# Editing an antibody Fv against a TusA family sulfurtransferase

The target was a TusA family sulfurtransferase from Bacillota: MSEFLDCVGYICPVPVVKAQIKYKKIGIGECVTVISDHSCTPQGLKDGFKKYNCEITVEEDDGIWEITIKKLG

The starting antibody Fv had these sequences: VH: QVQLQESGPGLVKPSETLSLTCTVSGGSKRFQRYERGWIRQPPGKGLEWIGSIDYSGSTYYNPSLKSRVTISVDTSKNQFSLKMNSMTAADTAVYYCARLLVIGGDDDDGYSSAFVRYWGQGTLVTVSS VL: QSALTQPPSVSGAPGQRVAISCTGSSANIGAGNYVHWYQQLPRTAPKLLIYGNTRRRSGVPDRFSGSQSGTSASLVITGLQPEDEADYFCQSWDRSLRALVFGTGTKVTVL

Predicted structure:
Amino acid sequence: MSEFLDCVGYICPVPVVKAQIKYKKIGIGECVTVISDHSCTPQGLKDGFKKYNCEITVEEDDGIWEITIKKLG
Amino acid sequence: QVQLQESGPGLVKPSETLSLTCTVSGGSKRFQRYERGWIRQPPGKGLEWIGSIDYSGSTYYNPSLKSRVTISVDTSKNQFSLKMNSMTAADTAVYYCARLLVIGGDDDDGYSSAFVRYWGQGTLVTVSS
Amino acid sequence: QSALTQPPSVSGAPGQRVAISCTGSSANIGAGNYVHWYQQLPRTAPKLLIYGNTRRRSGVPDRFSGSQSGTSASLVITGLQPEDEADYFCQSWDRSLRALVFGTGTKVTVL
């Protein structure tokens, strides 16, 4: 299960904060997927989730990023 | 670079079924929020969304057309298709395959943010008796 | 009647400003649904110009801008150039029709 989070138009650190809030509410094996059009967002999410046991995947298409964060523990 | 190419007949007889195929090249196959869709434009102007199929295979159709429309996917060939039954002269249009981005949630409210990111080049379909 | 109404045409001289309205209802733009804009050059497919009310697609010049207020949206072209001569369509979601809806279209003529 993935919750999709609309972060289009938001600059860092807003997508990171929004993703962290959603992430705390999901269970192990579930995902938060962030949709963003700012290039800062993939690295911001990687940095903002360093402390968590999670898997991050990044897909990019013409200035739109889809970043999926899967809770592992 | 995402490219979309329509293929199929340009002429259809009244009451027959239109069958079009869209071949997708390039782009990420793992991007979940893209949907594959069809849009048409009758001669003159005006664009009409026909329907879409999402990552999971769920279909969404314009209610005005849904009784006659089927959209399907062949993931092994990176293709998707449109079938439209009972064609009439009013269905004469340029048919575009499309890749839509659906940003929001996982229900009808997700379409509140949906837009067409990539368009095919279009294929004219004429319905002639 | 169309869910999103646009003027049939607008015109301007090179360098001038033109604005294209997109008038909707509480079922679409007024519900807070995003408005997107497409440019269609003669005998070509539409292409995305503006998404999410105000966001320019990569490569779109900053003389194109979008806005939304209430049940309506607007596309503004400043510094009008000959290559801007095209048809322009707005698009949103209509929750009553349960369909993606496109505006009636506006032809921009550069004088």
């Amino acid at each position: 299960m993935s919750e999709f989070l609309d972060c289009v138009g938001y600059i860092c650190p807003v997508p990171v904060v929004k993703a962290q809030i959603k992430y705390k509410k999901i269970g192990i094996g579930e995902c938060v997927t962030v949709i963003s059009d700012h290039s800062c967002t993939p690295q911001g999410l990687k940095d903002g989730f360093k402390k968590y046991n999670c898997e991050i995947t990044v897909e990019e298409d013409d200035g739109i990023w889809e970043i999926t964060i899967k809770k592992l523990g | 670079q995402v490219q979309l190419q329509e293929s199929g007949p340009g002429l259809v007889k009244p009451s027959e079924t239109l069958s079009l195929t869209c071949t997708v090249s390039g782009g990420s196959k793992r991007f979940q929020r893209y949907e594959r869709g069809w849009i048409r434009q009758p001669p003159g102007k005006g664009l009409e969304w026909i329907g879409s199929i999402d990552y999971s295979g769920s279909t969404y159709y314009n209610p005005s057309l849904k009784s006659r429309v089927t959209i399907s996917v062949d993931t092994s060939k990176n293709q998707f298709s449109l079938k439209m039954n009972s064609m009439t002269a009013a269905d004469t249009a340029v048919y575009y395959c499309a890749r839509l981005l659906v940003i929001g949630g996982d229900d009808d409210d997700g379409y509140s943010s949906a837009f067409v990111r990539y368009w095919g080049q279009g294929t004219l379909v004429t319905v002639s008796s | 009647q169309s869910a999103l109404t646009q003027p049939p045409s607008v015109s301007g001289a090179p360098g001038q400003r033109v604005a294209i309205s997109c008038t909707g209802s509480s079922a679409n733009i007024g519900a807070g649904n995003y408005v997107h804009w497409y440019q269609q050059l003669p005998r070509t497919a539409p292409k995305l110009l503006i998404y999410g009310n105000t966001r320019r697609r990569s490569g779109v010049p900053d003389r194109f801008s979008g806005s939304q207020s209430g049940t309506s949206a607007s596309l503004v072209i400043t510094g009008l150039q000959p290559e801007d001569e095209a048809d322009y369509f707005c698009q949103s979601w209509d929750r009553s029709l349960r369909a993606l809806v496109f505006g009636t279209g506006t032809k921009v003529t550069v004088l």

Residues are numbered sequentially along each chain. The site combined an acidic stretch (target E59, D61, D62 and E66) with hydrophobic side chains (target F4, V8, I35 and I64) and further acids (target E3, D6 and D37). All structures and binding effects here were computed, and confirming them would take experiments. Each step edited the parent sequence, meaning the best design up to that point.

## Step 1

Heavy-chain F31L/I103V/R117H shortened three interface residues. F31 lay against target E59, D61, W65 and E66, I103 touched target D6, V8 and I35, and R117 formed a salt bridge with target D62.

Predicted binding was stronger, and this became the parent sequence. L31 exchanged target W65 for I64, V103 kept its partners, and H117 hydrogen-bonded to target D62. Smaller side chains may have fitted better, though no edit was isolated.

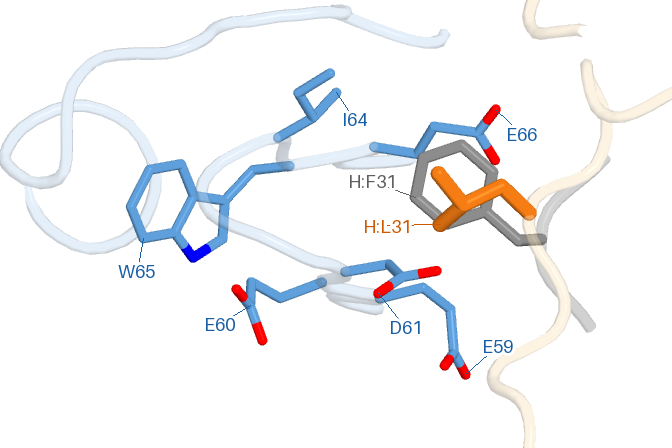
Heavy-chain F31L near target E59, D61, I64 and E66, with the old side chain gray, the new one orange and the target blue. Each close-up shows one of several predicted models, with close polar atoms joined by dashes; the description keeps to bonds found in a majority of the models.

## Step 2

Heavy-chain D106K/Y118H accompanied light-chain Y51W. D106 grazed target E3 and F4, while Y118 and Y51 hydrogen-bonded to target D61 and D37, respectively.

Predicted binding was far weaker, and the edits were dropped. No reliable pose emerged, so loss of the tyrosine hydroxyls is only a possible cause.

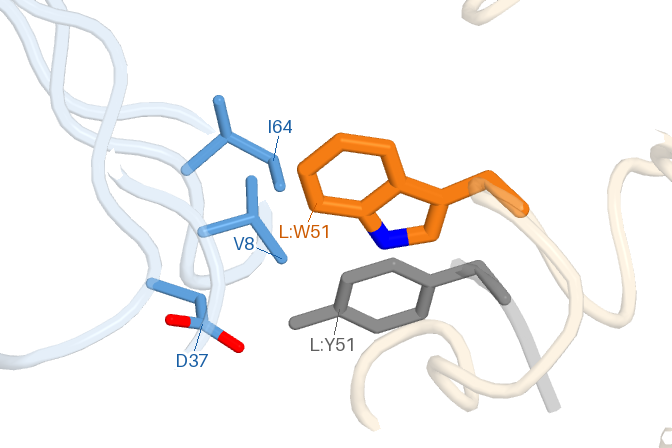
Light-chain Y51W beside target V8, D37 and I64.

## Step 3

Heavy-chain R33A trimmed an arginine that rested on target F4 and I35 and made a backbone hydrogen bond to target E66.

The edit was predicted to be probably harmful and was not kept. Alanine preserved those contacts, so any cost may have arisen nearby: heavy-chain Q32 lost its bond to target T68, and heavy-chain V103 left target V8.

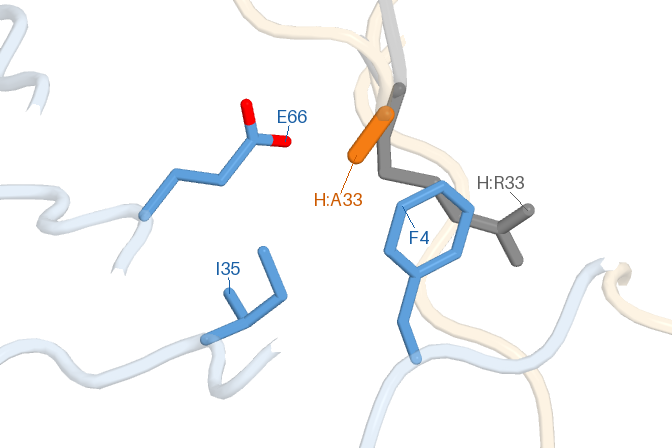
Heavy-chain R33A with target F4, I35 and E66.

## Step 4

Heavy-chain R33L/V102S/F115I replaced the same arginine, a valine that brushed target I35, and a phenylalanine without a lasting contact.

The set was predicted to destabilize the complex greatly and was discarded. The antibody shifted, L33 lacked the backbone bond to target E66, and heavy-chain L31 lost much of its packing. A new backbone bond from S102 to target D6 apparently could not compensate.

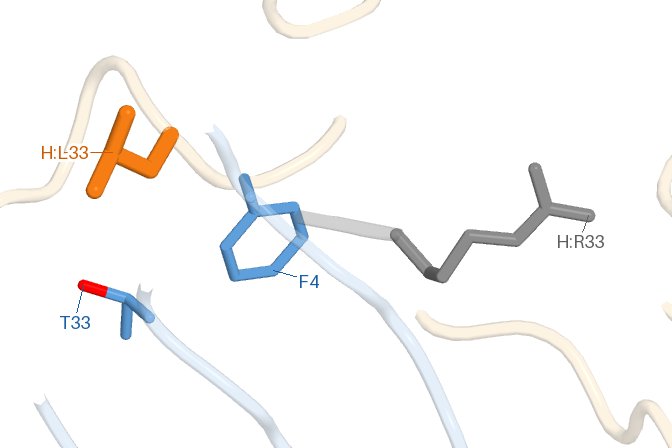
Heavy-chain R33L near target F4 and T33, with the old binder superimposed on the new pose.

## Step 5

Heavy-chain S113I put a branched hydrophobic side chain where serine had no persistent target contact.

Predicted binding became much weaker, so serine stayed. The modelled pose was too uncertain to explain why.

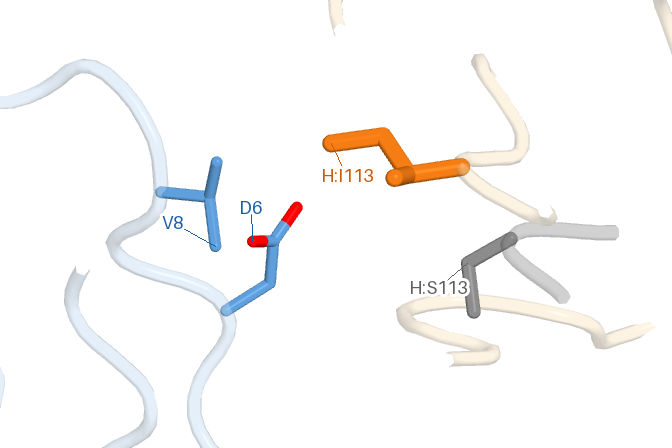
Heavy-chain S113I near target D6 and V8.

## Step 6

Heavy-chain Q32R/R33A/R36D was combined with light-chain Y34R. Q32 contacted target F4, E66 and T68, R33 lay on target F4 and I35, and R36 had no regular partner. Light-chain Y34 hydrogen-bonded to target D6.

Together the edits were predicted to stabilize the complex, and all entered the parent sequence. R32 gained a salt bridge to target E3 and a hydrogen bond to target T33, and both R32 and A33 retained backbone bonds to target E66. Heavy-chain K29 and Y55 engaged target E59 and E3, respectively, while light-chain R34 only skimmed the surface. Better charge pairing may explain the gain, but the credit cannot be divided.

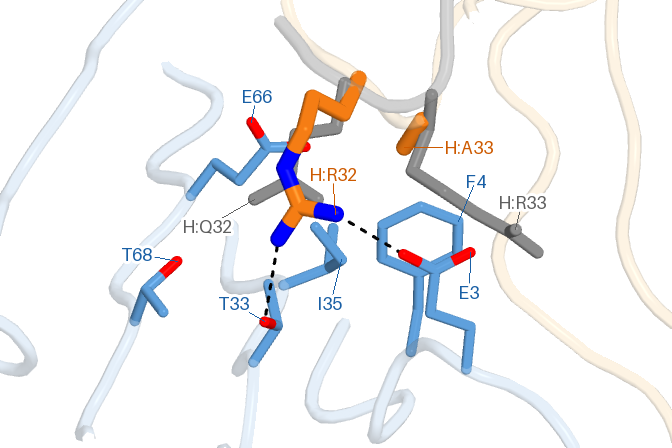
Heavy-chain Q32R/R33A among target E3, F4, T33, I35 and E66.

## Step 7

Heavy-chain L31H changed the leucine nestled among target E59, D61, I64 and E66.

This single edit was predicted to be very harmful, and leucine was retained. Histidine hydrogen-bonded to target E66 but left target D61 and I64, and heavy-chain A33 lost its backbone bond. Despite the surrounding acids, this spot seemed to need nonpolar packing.

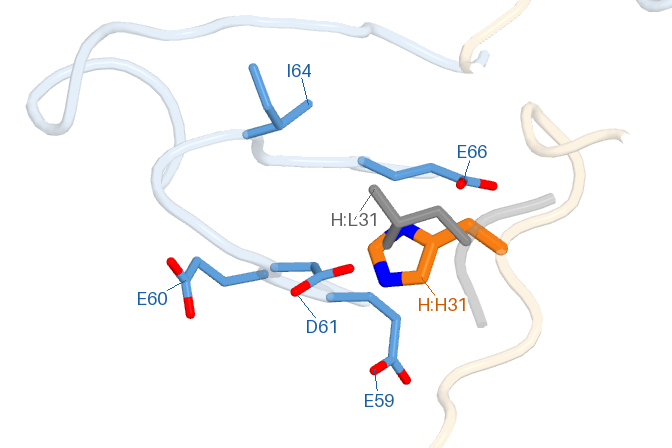
Heavy-chain L31H among target E59, D61, I64 and E66.

## Step 8

Heavy-chain Y34I/Y55V/Y118W came with light-chain R34T. Heavy-chain Y34 and Y118 hydrogen-bonded to target D61, and Y55 to target E3. Light-chain R34 grazed target D6 and V8.

The variant was set aside with far weaker predicted binding. W118 still bonded to target D61, but the other new residues made no lasting contact, probably because they were too short.

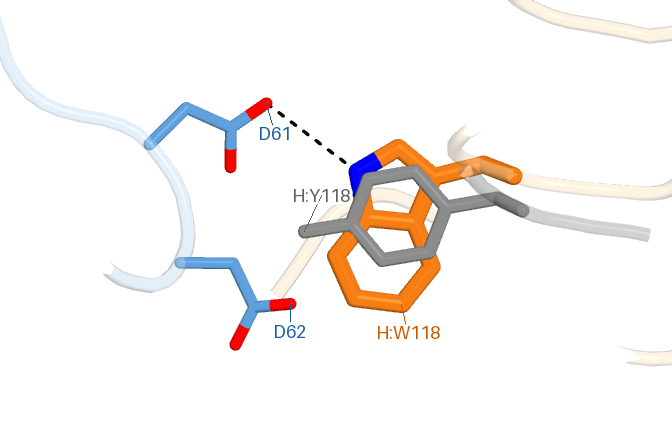
Heavy-chain Y118W beside target D61 and D62.

## Step 9

Heavy-chain A33Y/V103N/Y118H altered A33 on target F4 and I35, V103 on target D6 and I35, and Y118 on target D61.

A large destabilization was predicted, and the parent sequence stood. H118 kept its contacts, but Y33 lost the backbone bond to target E66 and N103 left target I35. Ring bulk and added polarity may both have suited this hydrophobic patch poorly.

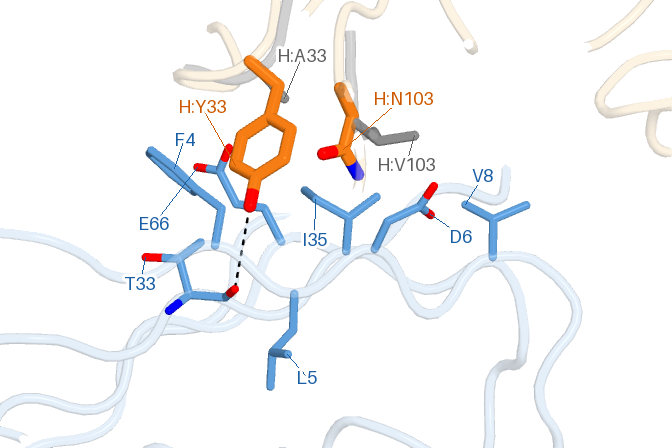
Heavy-chain A33Y/V103N near target F4, D6, I35 and E66.

## Step 10

Heavy-chain D107G removed an aspartate with no stable target partner.

The edit was predicted to be harmless but offered no clear gain and was not adopted. Glycine also made no steady contact, suggesting that the position mattered little.

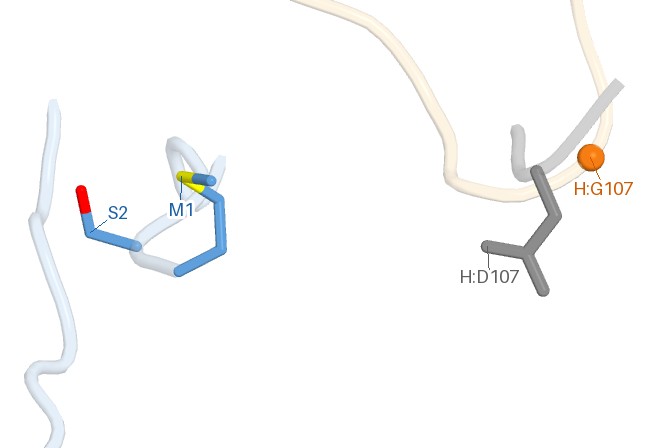
Heavy-chain D107G near target M1 and S2.

## Step 11

Heavy-chain A33W/V103H/D107Q placed rings at two positions that touched target I35 and changed the noncontacting D107.

Binding was predicted to be much weaker, and none was kept. W33 spread over target F4, L5, T33 and I35, and H103 bonded to target D6. However, the pose moved, costing position 33 its backbone bond and heavy-chain L31 much of its packing. The rings may have wedged the antibody out of place.

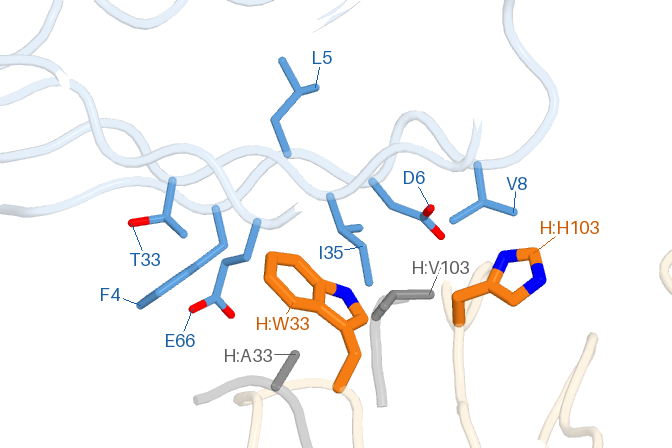
Heavy-chain A33W/V103H near target F4, L5, D6 and I35.

## Step 12

In heavy-chain L31H/V102L/V103L/H117Y, the edited residues were L31 on the acidic stretch, V102 grazing target F4, V103 on target D6 and I35, and H117 bonded to target D62.

The combination was predicted to be severely harmful and was dropped. No dependable pose was available, although step 7 makes L31H a plausible contributor.

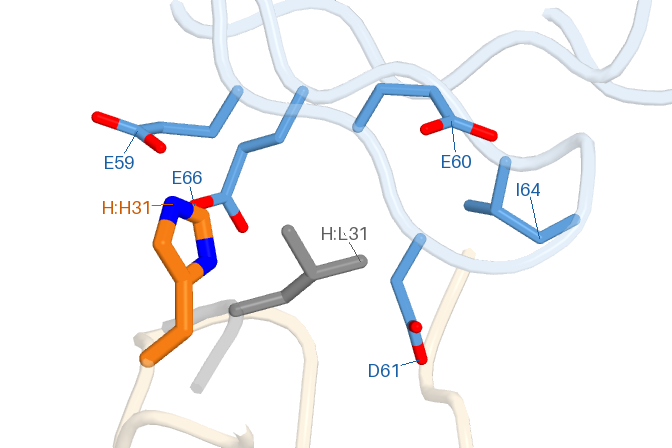
Heavy-chain L31H near target E59, D61, I64 and E66, with the variant superimposed on the parent's pose.

## Step 13

Heavy-chain L31F/A33R/V103I restored three starting residues, alongside light-chain L100V. L31 lay on the acidic stretch, A33 and V103 shared target I35, and L100 had no regular contact.

Predicted binding was essentially unchanged, and the parent sequence remained. F31 and I103 kept their predecessors' partners and R33 held the backbone bond, while heavy-chain R32 lost target F4 and T33. The restored residues seemed to be tolerated, though opposing effects could have cancelled.

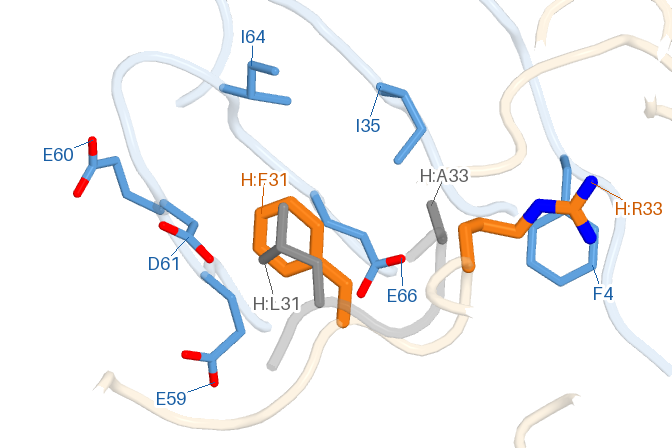
Heavy-chain L31F/A33R near target F4, I35, E59, I64 and E66.

## Step 14

Heavy-chain R32F/Y34R/S113Y/Y118K replaced the arginine paired with target E3, both tyrosines bonded to target D61, and a serine brushing target D6.

The edits were predicted to destabilize the complex sharply and were rejected. K118 formed salt bridges with target D61 and D62, but F32 lost target E3 and heavy-chain R34 found no steady partner. Added charge pairs apparently could not replace well-placed existing contacts.

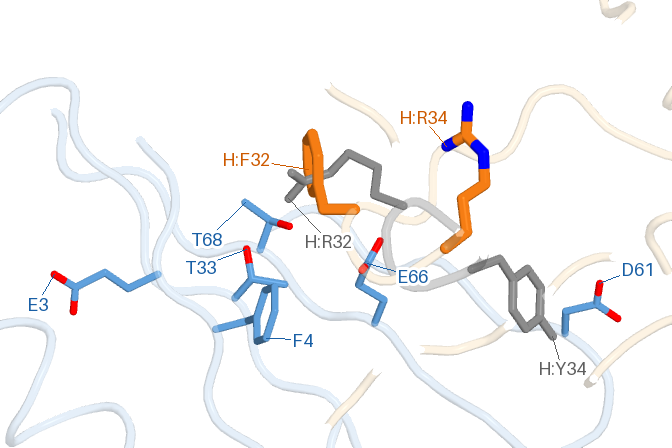
Heavy-chain R32F/Y34R near target E3, F4, D61 and E66.

## Step 15

Heavy-chain S113I was tried again, with the serine now lightly touching target D6.

The edit was predicted to be helpful and joined the parent sequence. I113 packed against target V8, and heavy-chain V103 reached target F4, plausibly burying more hydrophobic surface. The contrast with step 5 suggests that the benefit depended on the edits from step 6.

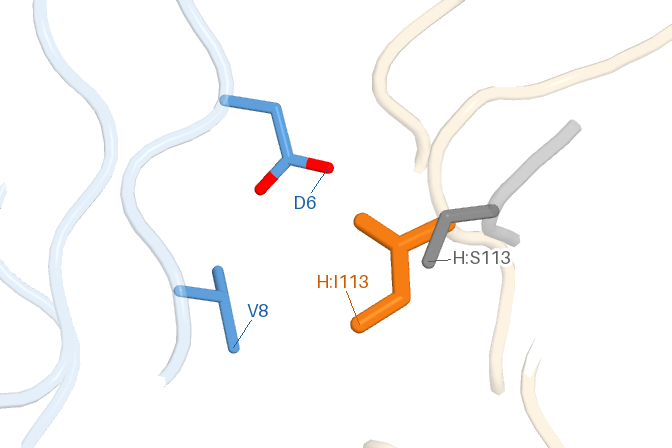
Heavy-chain S113I beside target D6 and V8.

## Step 16

Light-chain R57K changed an arginine that formed a salt bridge with target D62.

The predicted effect was neutral, and arginine stayed. Lysine made the same bridge, so either positive side chain appeared sufficient.

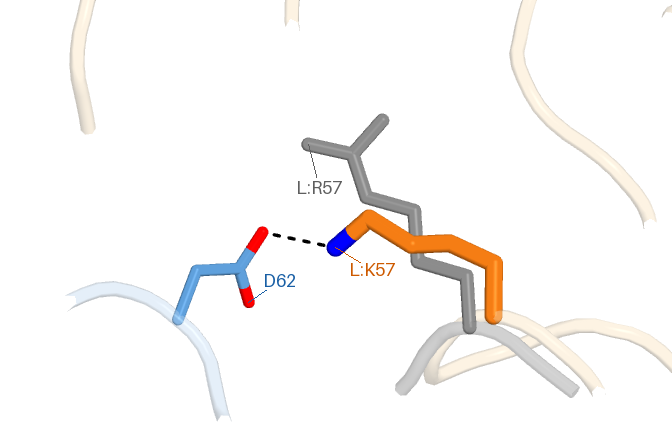
Light-chain R57K beside target D62.

## The final design and what the predictions favor

The best design came from step 15, with far stronger predicted binding than the start. It carried heavy-chain F31L/Q32R/R33A/R36D/I103V/S113I/R117H and light-chain Y34R: VH: QVQLQESGPGLVKPSETLSLTCTVSGGSKRLRAYEDGWIRQPPGKGLEWIGSIDYSGSTYYNPSLKSRVTISVDTSKNQFSLKMNSMTAADTAVYYCARLLVVGGDDDDGYSIAFVHYWGQGTLVTVSS VL: QSALTQPPSVSGAPGQRVAISCTGSSANIGAGNRVHWYQQLPRTAPKLLIYGNTRRRSGVPDRFSGSQSGTSASLVITGLQPEDEADYFCQSWDRSLRALVFGTGTKVTVL

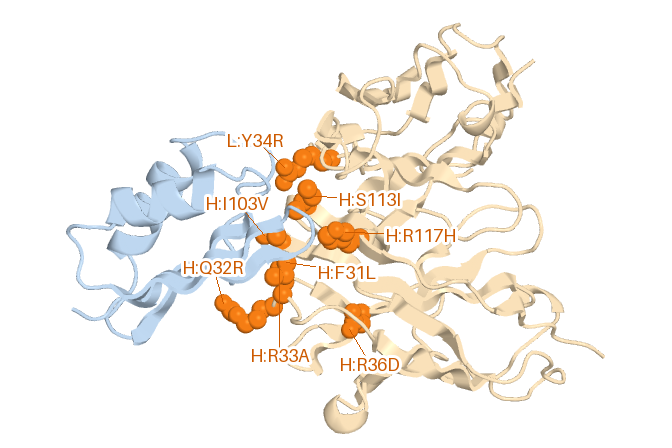
The final complex, with the target pale blue, the antibody pale orange and side chains that differ from the start as orange spheres.

The predictions favored an interface anchored by the first heavy-chain binding loop. That meant leucine or phenylalanine at 31, arginine at 32 facing target E3, and alanine or arginine at 33, preserving the backbone bond to target E66. Valine or isoleucine at heavy-chain 103 covered the hydrophobic patch, joined by isoleucine at 113 in the later background.

Around this core, the favored design met the target's acids with hydrogen-bond donors and positive charges. Heavy-chain Y34 and Y118 held target D61, heavy-chain Y55 met target E3, and heavy-chain H117 shared target D62 with a basic residue at light-chain 57. Light-chain Y51 and R55 engaged target D37, and light-chain R34 ultimately paired with target D6.

The predictions argued against histidine at heavy-chain 31. On the less direct evidence of combined edits, they also disfavored leucine or large rings at heavy-chain 33, polar residues at heavy-chain 103, and replacement of the tyrosines facing target D61, E3 and D37.